Biochemist: The target is a bacterial cytidyltransferase-related enzyme, with this sequence: MTTAITFGAFDLLHYGHLRLLARMAEMASHVIVGLATDEVIMACGKAAPFYRFEIRQEMLLHTCYVNQVLRHGSAIDGGGRVKIIQEKIDFVQSHQVNLVVMGSDWRGEYDFLKPYCDVCYLERTPDISTTKIKQQLSGAVMAD

The starting minibinder is: QESLEERFRRVVAEEDPDFSEDDFLDFFALFDAANGDDYDDDSPEELIREFRRDFRRYIAARNQ

Folding the sequences together gives this model.
């Protein structure tokens, strides 16, 4: 069994997300998403996610690509950096992850996981992002 | 060539020169967790813009 993990918020799940997850499912028999909590998303200065954690989790598990979702970022008290990084390492070790998959924008930034598993950076799907969707929706509403 | 983290450090230096290294690492971990799935086609520049925007909001909130 080959296990792969990716990390992120996956809010407003879109076809770029699905293409990444489909590529992960071609590379591994078990696909895990380390899913950012609502608290982590808001703690970095963002507004609350459009879909709360449980909904984002539900949507991912219905993709036929994702087999498991892990709650990522539960411990954001003092020293949160150390705990968030260690949590990624702990997930890789405890779930016997063989491969971490991230988009190429993050190239190099997940290399700290290389002592524990393979790390792969995939080319992005052009012209789509959650941020672009939110901007387009806000612009359409305001223009009306 | 220049890593994403190095670019982020420059943003922090521009926005809040007194922001500590420990605080940077804490913020970076939050940003990473919240934005790991960002796959924009303009990606390095758009991710940098998001980082700056989030950082500005983060320091404004902590100011209070």
């Amino acid at each position: 069994m080959t296990t792969a993990i990716t990390f992120g918020a996956f809010d407003l799940l879109h076809y770029g997300h699905l293409r990444l997850l489909a590529r992960m499912a071609e590379m591994a028999s078990h696909v895990i998403v380390g899913l950012a909590t609502d608290e982590v998303i808001m703690a970095c200065g963002k507004a609350a996610p459009f879909y709360r954690f449980e909904i984002r989790q539900e949507m991912l598990l219905h993709t036929c690509y994702v087999n498991q979702v892990l709650r990522h970022g539960s411990a954001i008290d003092g020293g949160g950096r150390v705990k968030i990084i260690q949590e990624k390492i702990d997930f890789v070790q405890s779930h016997q992850v063989n491969l971490v998959v991230m988009g190429s924008d993050w190239r190099g930034e997940y290399d700290f996981l290389k002592p524990y598993c393979d790390v792969c950076y995939l080319e992005r799907t052009p012209d789509i992002s959650t941020t672009k969707i939110k901007q387009q929706l806000s612009g359409a509403v305001m223009a009306d | 060539q220049e890593s994403l983290e190095e670019r982020f450090r420059r943003v922090v230096a521009e926005e809040d020169p007194d922001f500590s290294e420990d605080d940077f690492l804490d913020f970076f971990a939050l940003f990473d967790a919240a934005n790991g799935d960002d796959y924009d086609d303009d990606s390095p520049e758009e991710l940098i813009r998001e980082f700056r925007r989030d950082f500005r909001r983060y320091i404004a909130a902590r100011n209070q």

Structural biologist: All the structures and binding outcomes we discuss are computed predictions rather than measurements.

Biochemist: The first variant is A29L/L30F, in the binder's second helix. A29 rests against the target's R81 and I84, and L30 against its A43, C44 and I76. What happens?

Structural biologist: The pair is predicted to be strongly deleterious. Both larger residues keep those neighbors, with L29 also reaching the target's I85 and F30 its I84. Enlarging adjacent side chains may crowd this face of the helix. The starting design remains the current lead.

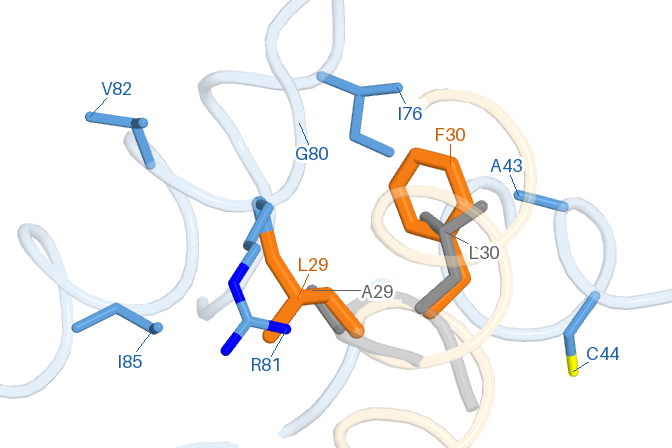
A29L/L30F near the target's C44, I76, R81 and I85, with old side chains gray, new ones orange and target residues blue. Dashes in these pictures mark polar contacts in a single prediction; the text goes by what most predictions agree on, which may be fewer bonds.

Biochemist: What about N35H/Y58T? N35 hydrogen-bonds to the target's K46 and, through a backbone interaction, to W106. Y58, in the third helix, lies against the target's C44.

Structural biologist: That is predicted to diminish binding. H35 touches K46 but makes neither hydrogen bond, T58 only grazes C44, and the binder's D54 loses its salt bridge to K46. Any of these losses could matter.

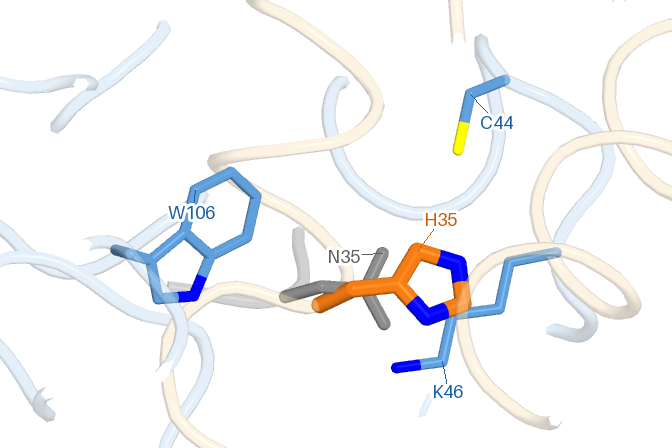
N35H with the target's C44, K46 and W106.

Biochemist: D41G/S43G changes the loop after the second helix. D41 touches the target's P126 and pairs with K132, but sits near the acidic D127. S43 brushes the target's D105.

Structural biologist: This is predicted to be beneficial and becomes the current lead. Neither glycine makes much contact, while the binder's E46 gains a hydrogen bond to the target's S129. Relief of charge repulsion, or a loop that bends more easily, may outweigh the lost salt bridge.

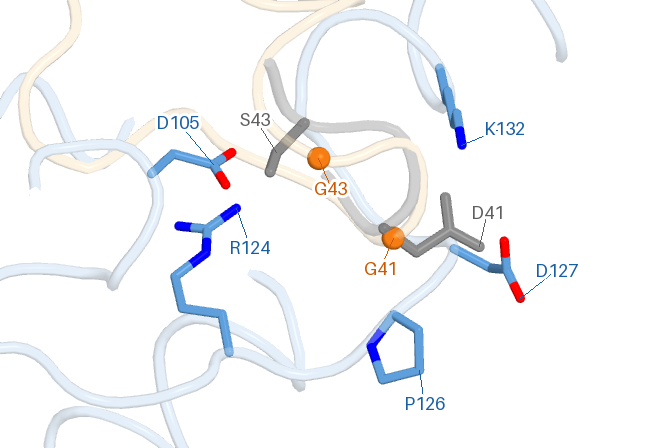
D41G/S43G with the target's D105, P126, D127 and K132.

Biochemist: Next is L4V/Y39R. L4, in the first helix, contacts the target's W106 and E109, with a backbone hydrogen bond to the latter. Y39, in the loop, lies against the target's G103 and R124.

Structural biologist: The variant is predicted to be deleterious. R39 forms a salt bridge with the target's D105, but V4 loses W106 and the hydrogen bond. Valine may be too short to cover the tryptophan, though the arginine could also be responsible.

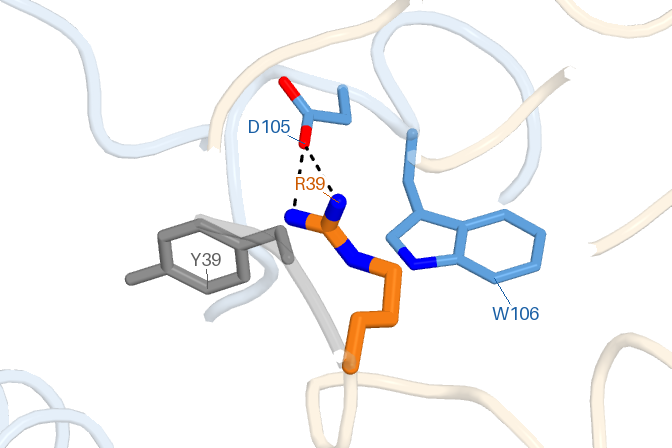
Y39R with the target's D105 and W106, the old binder overlaid on the new pose.

Biochemist: And F28Y/Y39Q? Y39 has those same neighbors, while F28, in the second helix, only skims the target's R81, W106 and E109.

Structural biologist: Together they are predicted to boost binding, and this becomes the current lead. Y28 settles against R81 and hydrogen-bonds to E109, while Q39 touches the target's L20 and G103. The added hydroxyl plausibly gives a loosely engaged ring a polar partner, but its effect isn't separated from the glutamine's.

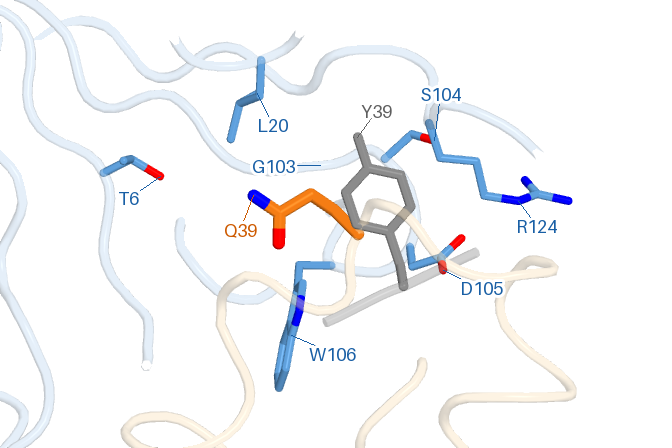
Y39Q with the target's L20, G103 and R124.

Biochemist: D32V/D54V comes next. D32 forms a salt bridge with the target's K88, hydrogen-bonds to Y110 and touches W106. D54, in the third helix, pairs with the target's K46.

Structural biologist: It is predicted to diminish binding, so neither substitution is kept. The valines make nonpolar contacts, V32 with W106 and Y110, and V54 with the target's C44, G45 and K46. However, K46 loses its salt bridges to both D54 and the binder's E50. Leaving that lysine uncompensated may be costly, and valine also suits helices poorly.

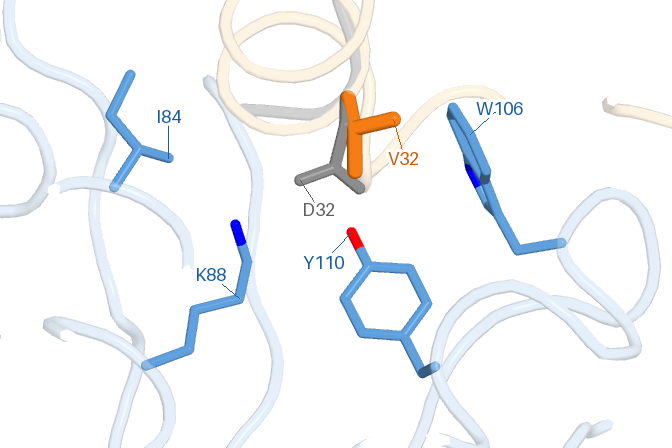
D32V with the target's K88, W106 and Y110.

Biochemist: How does F27I/G43N fare? F27 lies against the target's C44, and G43 is only just within reach of its D105 and R124.

Structural biologist: This is predicted to be strongly deleterious. I27 still touches C44 and N43 has no stable target partner, so the contacts explain little. An aromatic ring at 27 or glycine's backbone freedom at 43 may be important.

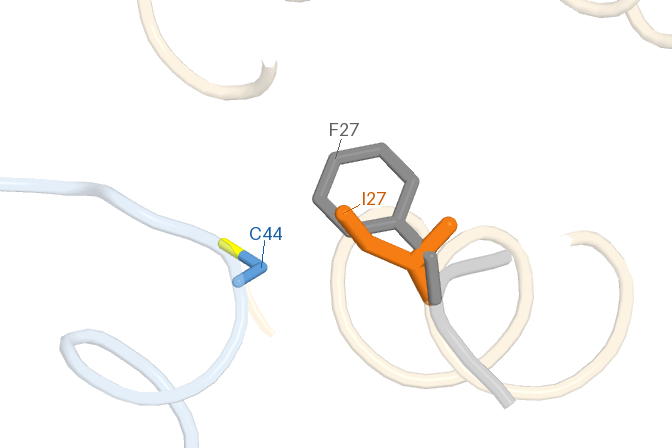
F27I with the target's C44.

Biochemist: Then F31P/G43H? F31 sits against the target's W106, and G43 is the same peripheral glycine.

Structural biologist: The pair is predicted to diminish binding sharply, and no reliable bound arrangement emerges. Proline removes the aromatic contact and lacks the amide hydrogen a helix needs, so it probably disrupts the second helix. The histidine may contribute too.

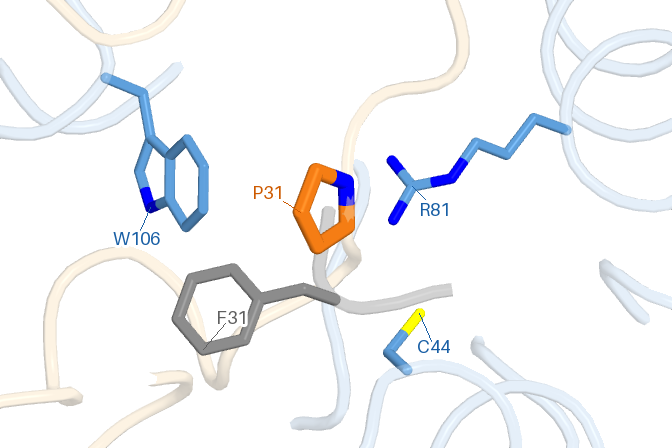
F31P with the target's C44, R81 and W106.

Biochemist: What of A29L/D54E? A29 faces the target's R81 and I84, and D54 pairs with its K46.

Structural biologist: That is predicted to be deleterious. E54 preserves the salt bridge, and L29 again reaches the target's I85, so nothing obvious is lost there. Both variants carrying A29L fare worse, suggesting limited room at 29, although neither tests it alone.

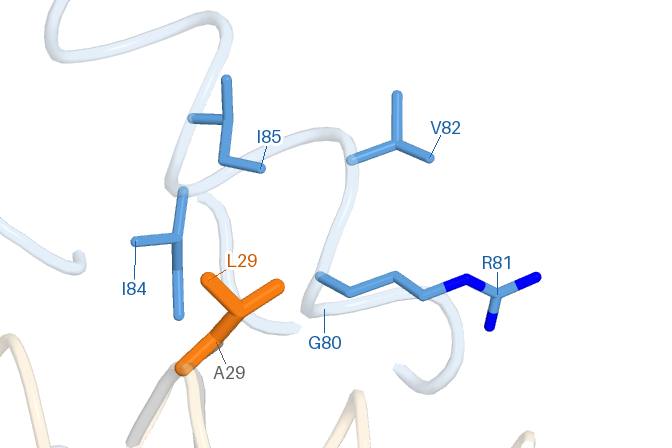
A29L with the target's R81, I84 and I85.

Biochemist: Now F27Y/D32A. F27 touches the target's C44, while D32 engages its K88, W106 and Y110.

Structural biologist: This is predicted to be beneficial, and we carry it forward as the current lead. Y27 keeps the C44 contact and adds a hydrogen bond to that residue's backbone. A32 retains only W106, while the binder's D22 and D26 gain salt bridges to the target's R81. So the aspartate's polar bonds are dispensable here. Alanine may suit the helix better than aspartate or valine, though the tyrosine could account for the gain.

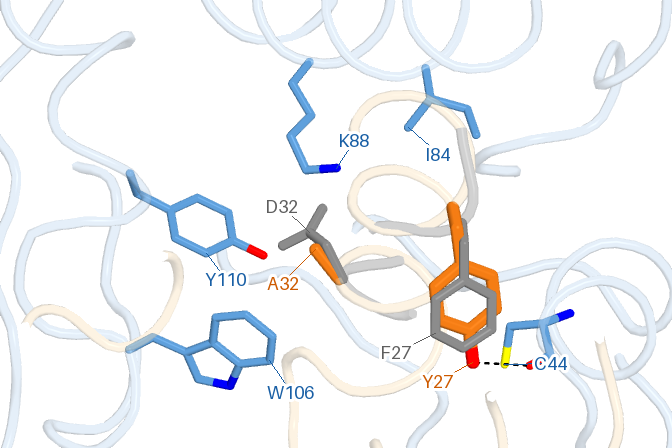
F27Y/D32A with the target's C44, K88, W106 and Y110.

Biochemist: G36L/Q39D returns to the loop. G36 makes a backbone hydrogen bond to the target's W106, and Q39 now only brushes its L20, G103, R124 and T125.

Structural biologist: These are predicted to diminish binding greatly. L36 contacts the target's A9 and K46, but its W106 bond disappears, along with the bonds from the binder's N35 to K46 and W106. D39 pairs with R124 yet lies near the target's acidic D105. A bulky residue at 36 probably reshapes the turn out of the helix.

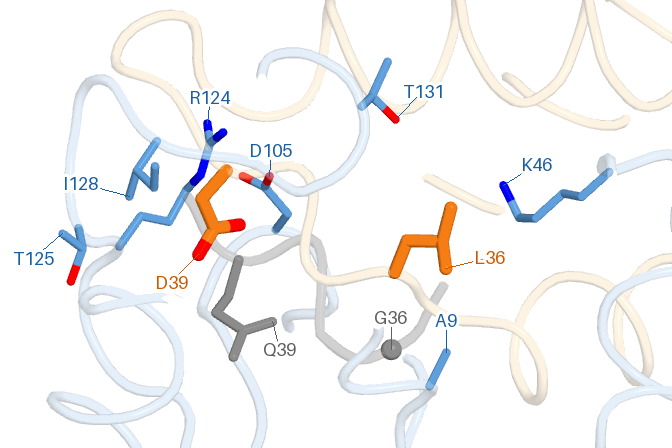
G36L/Q39D with the target's A9, K46, D105 and R124, the old binder overlaid on the new pose.

Biochemist: And N35G/D54N? N35 hydrogen-bonds to the target's K46 and W106, and D54 forms a salt bridge with K46.

Structural biologist: The variant is predicted to be strongly deleterious. G35 hardly reaches W106, N54 touches K46 without a charge to offer, and the binder's G36 loses its W106 bond. As with the earlier changes at these positions, disturbing the polar network around K46 appears costly.

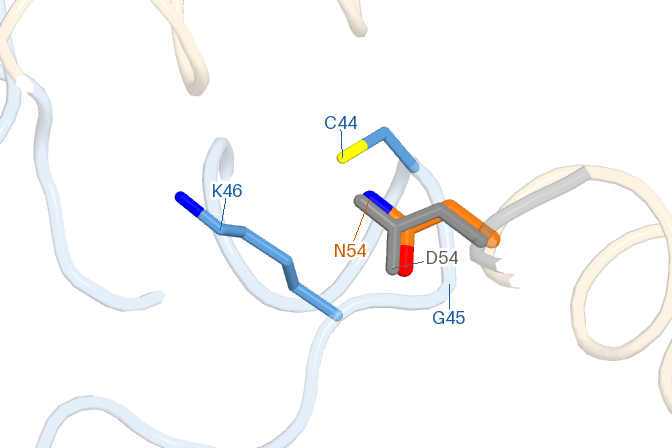
D54N with the target's C44, G45 and K46.

Biochemist: Next, A33G/D42W. A33, in the second helix, is loosely surrounded by target residues including V40, H72, I84 and K88. D42, in the loop, sits near the target's like-charged D127.

Structural biologist: This is predicted to diminish binding substantially. W42 lies against the target's K132 and removes the repulsion, while G33 has fewer neighbors. Glycine may destabilize the helix, or tryptophan may distort the loop; the contacts don't settle it.

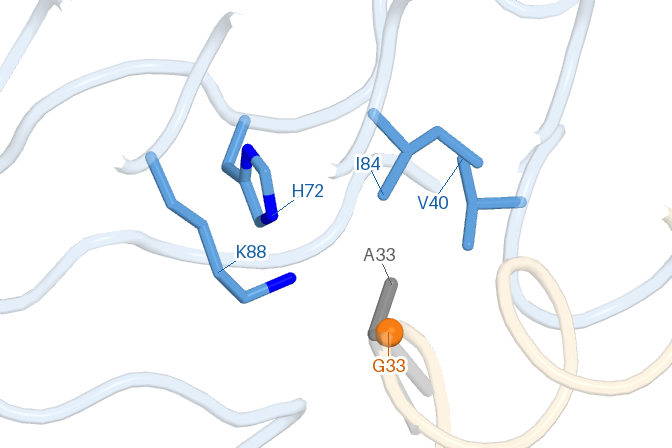
A33G with the target's V40, H72, I84 and K88.

Biochemist: What about A33P/D40S? A33 sits in that same hollow, and D40, in the loop, lightly contacts the target's D105, R124 and S129, among others.

Structural biologist: The pair is predicted to be deleterious. P33 fits more closely against the target's V40 and H72, but the binder's L30 loses the target's I84, and S40 stays peripheral. Like glycine, proline may cost more in helix stability than it returns.

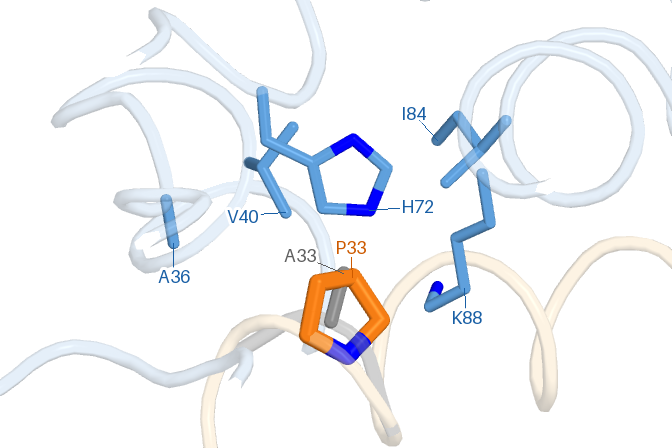
A33P with the target's V40, H72 and I84.

Biochemist: Then L30I/A32G? L30 contacts the target's A43, C44 and I84, and A32 its W106.

Structural biologist: That is predicted to diminish binding. I30 loses I84, G32 scarcely meets W106, and the binder's D37 loses its hydrogen bond to the target's A9 backbone. Leucine's shape and alanine's methyl group may both help seat the helix.

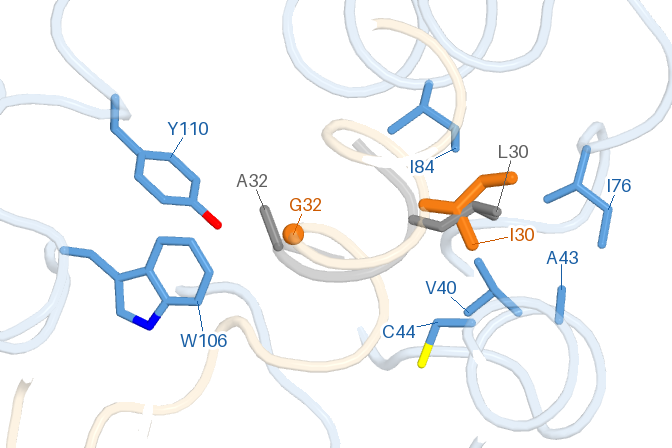
L30I/A32G with the target's A43, C44, I84 and W106.

Biochemist: And A34V/Q39E? A34, near the end of the second helix, touches the target's I41. Q39 has only glancing contacts around its R124.

Structural biologist: This is predicted to be deleterious. V34 adds the target's V40, C44 and K46 and a backbone bond to A9, while E39 hydrogen-bonds with its R124 and T125. Yet the binder's D22 and D26 lose their salt bridges to R81, perhaps because valine nudges the helix. Every variant with a charge at 39 also fares worse, though always alongside another substitution.

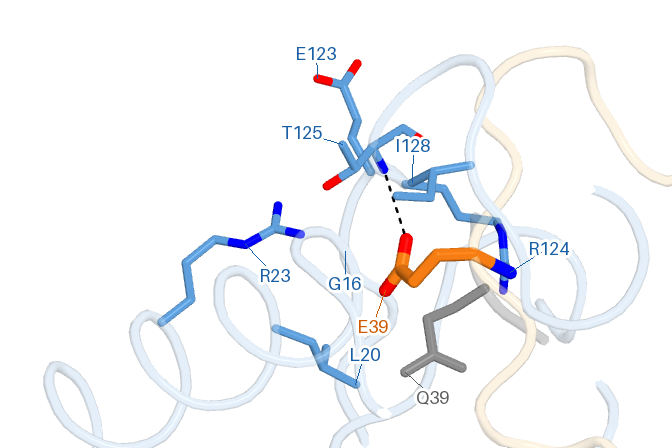
Q39E with the target's L20, R124 and T125.

Biochemist: Which design is best overall?

Structural biologist: The current lead, F27Y/F28Y/D32A/Y39Q/D41G/S43G, has a confidently modeled interface and is predicted to boost binding greatly over the start. Its sequence is: QESLEERFRRVVAEEDPDFSEDDFLDYYALFAAANGDDQDGDGPEELIREFRRDFRRYIAARNQ

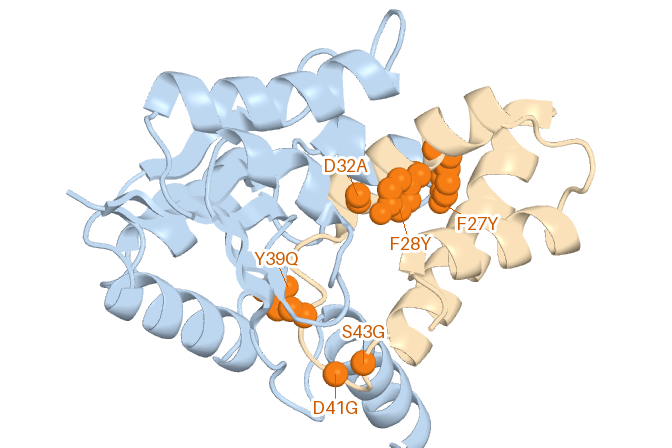
The final complex, with the target pale blue, the binder pale orange and side chains that differ from the start as orange spheres.

Biochemist: What does this target want from a binder?

Structural biologist: The predictions favor an intact second helix carrying most of the interface, though the paired substitutions leave individual contributions uncertain. Tyrosines at 27 and 28 hydrogen-bond to the target's C44 and E109, leucine at 30 covers its A43, C44 and I84, and alanines suit 29, 32, 33 and 34. The binder's L4, F31, A32 and L47 gather around the target's W106.

Among polar contacts, they favor acids at 22 and 26 for the target's R81, and N35 with acids at 50 and 54 for its K46. In the loop, G36 bonds to the target's W106, and D37, never varied, to its A9, F10 and H17. Neutral glutamine at 39 and glycines at 41 and 43 complete the preferred loop.

The predictions argue against proline or glycine in the second helix, bulk at 29, 34 or 36, charge at 39, and added contacts that come at the expense of those around the target's K46, R81 and W106.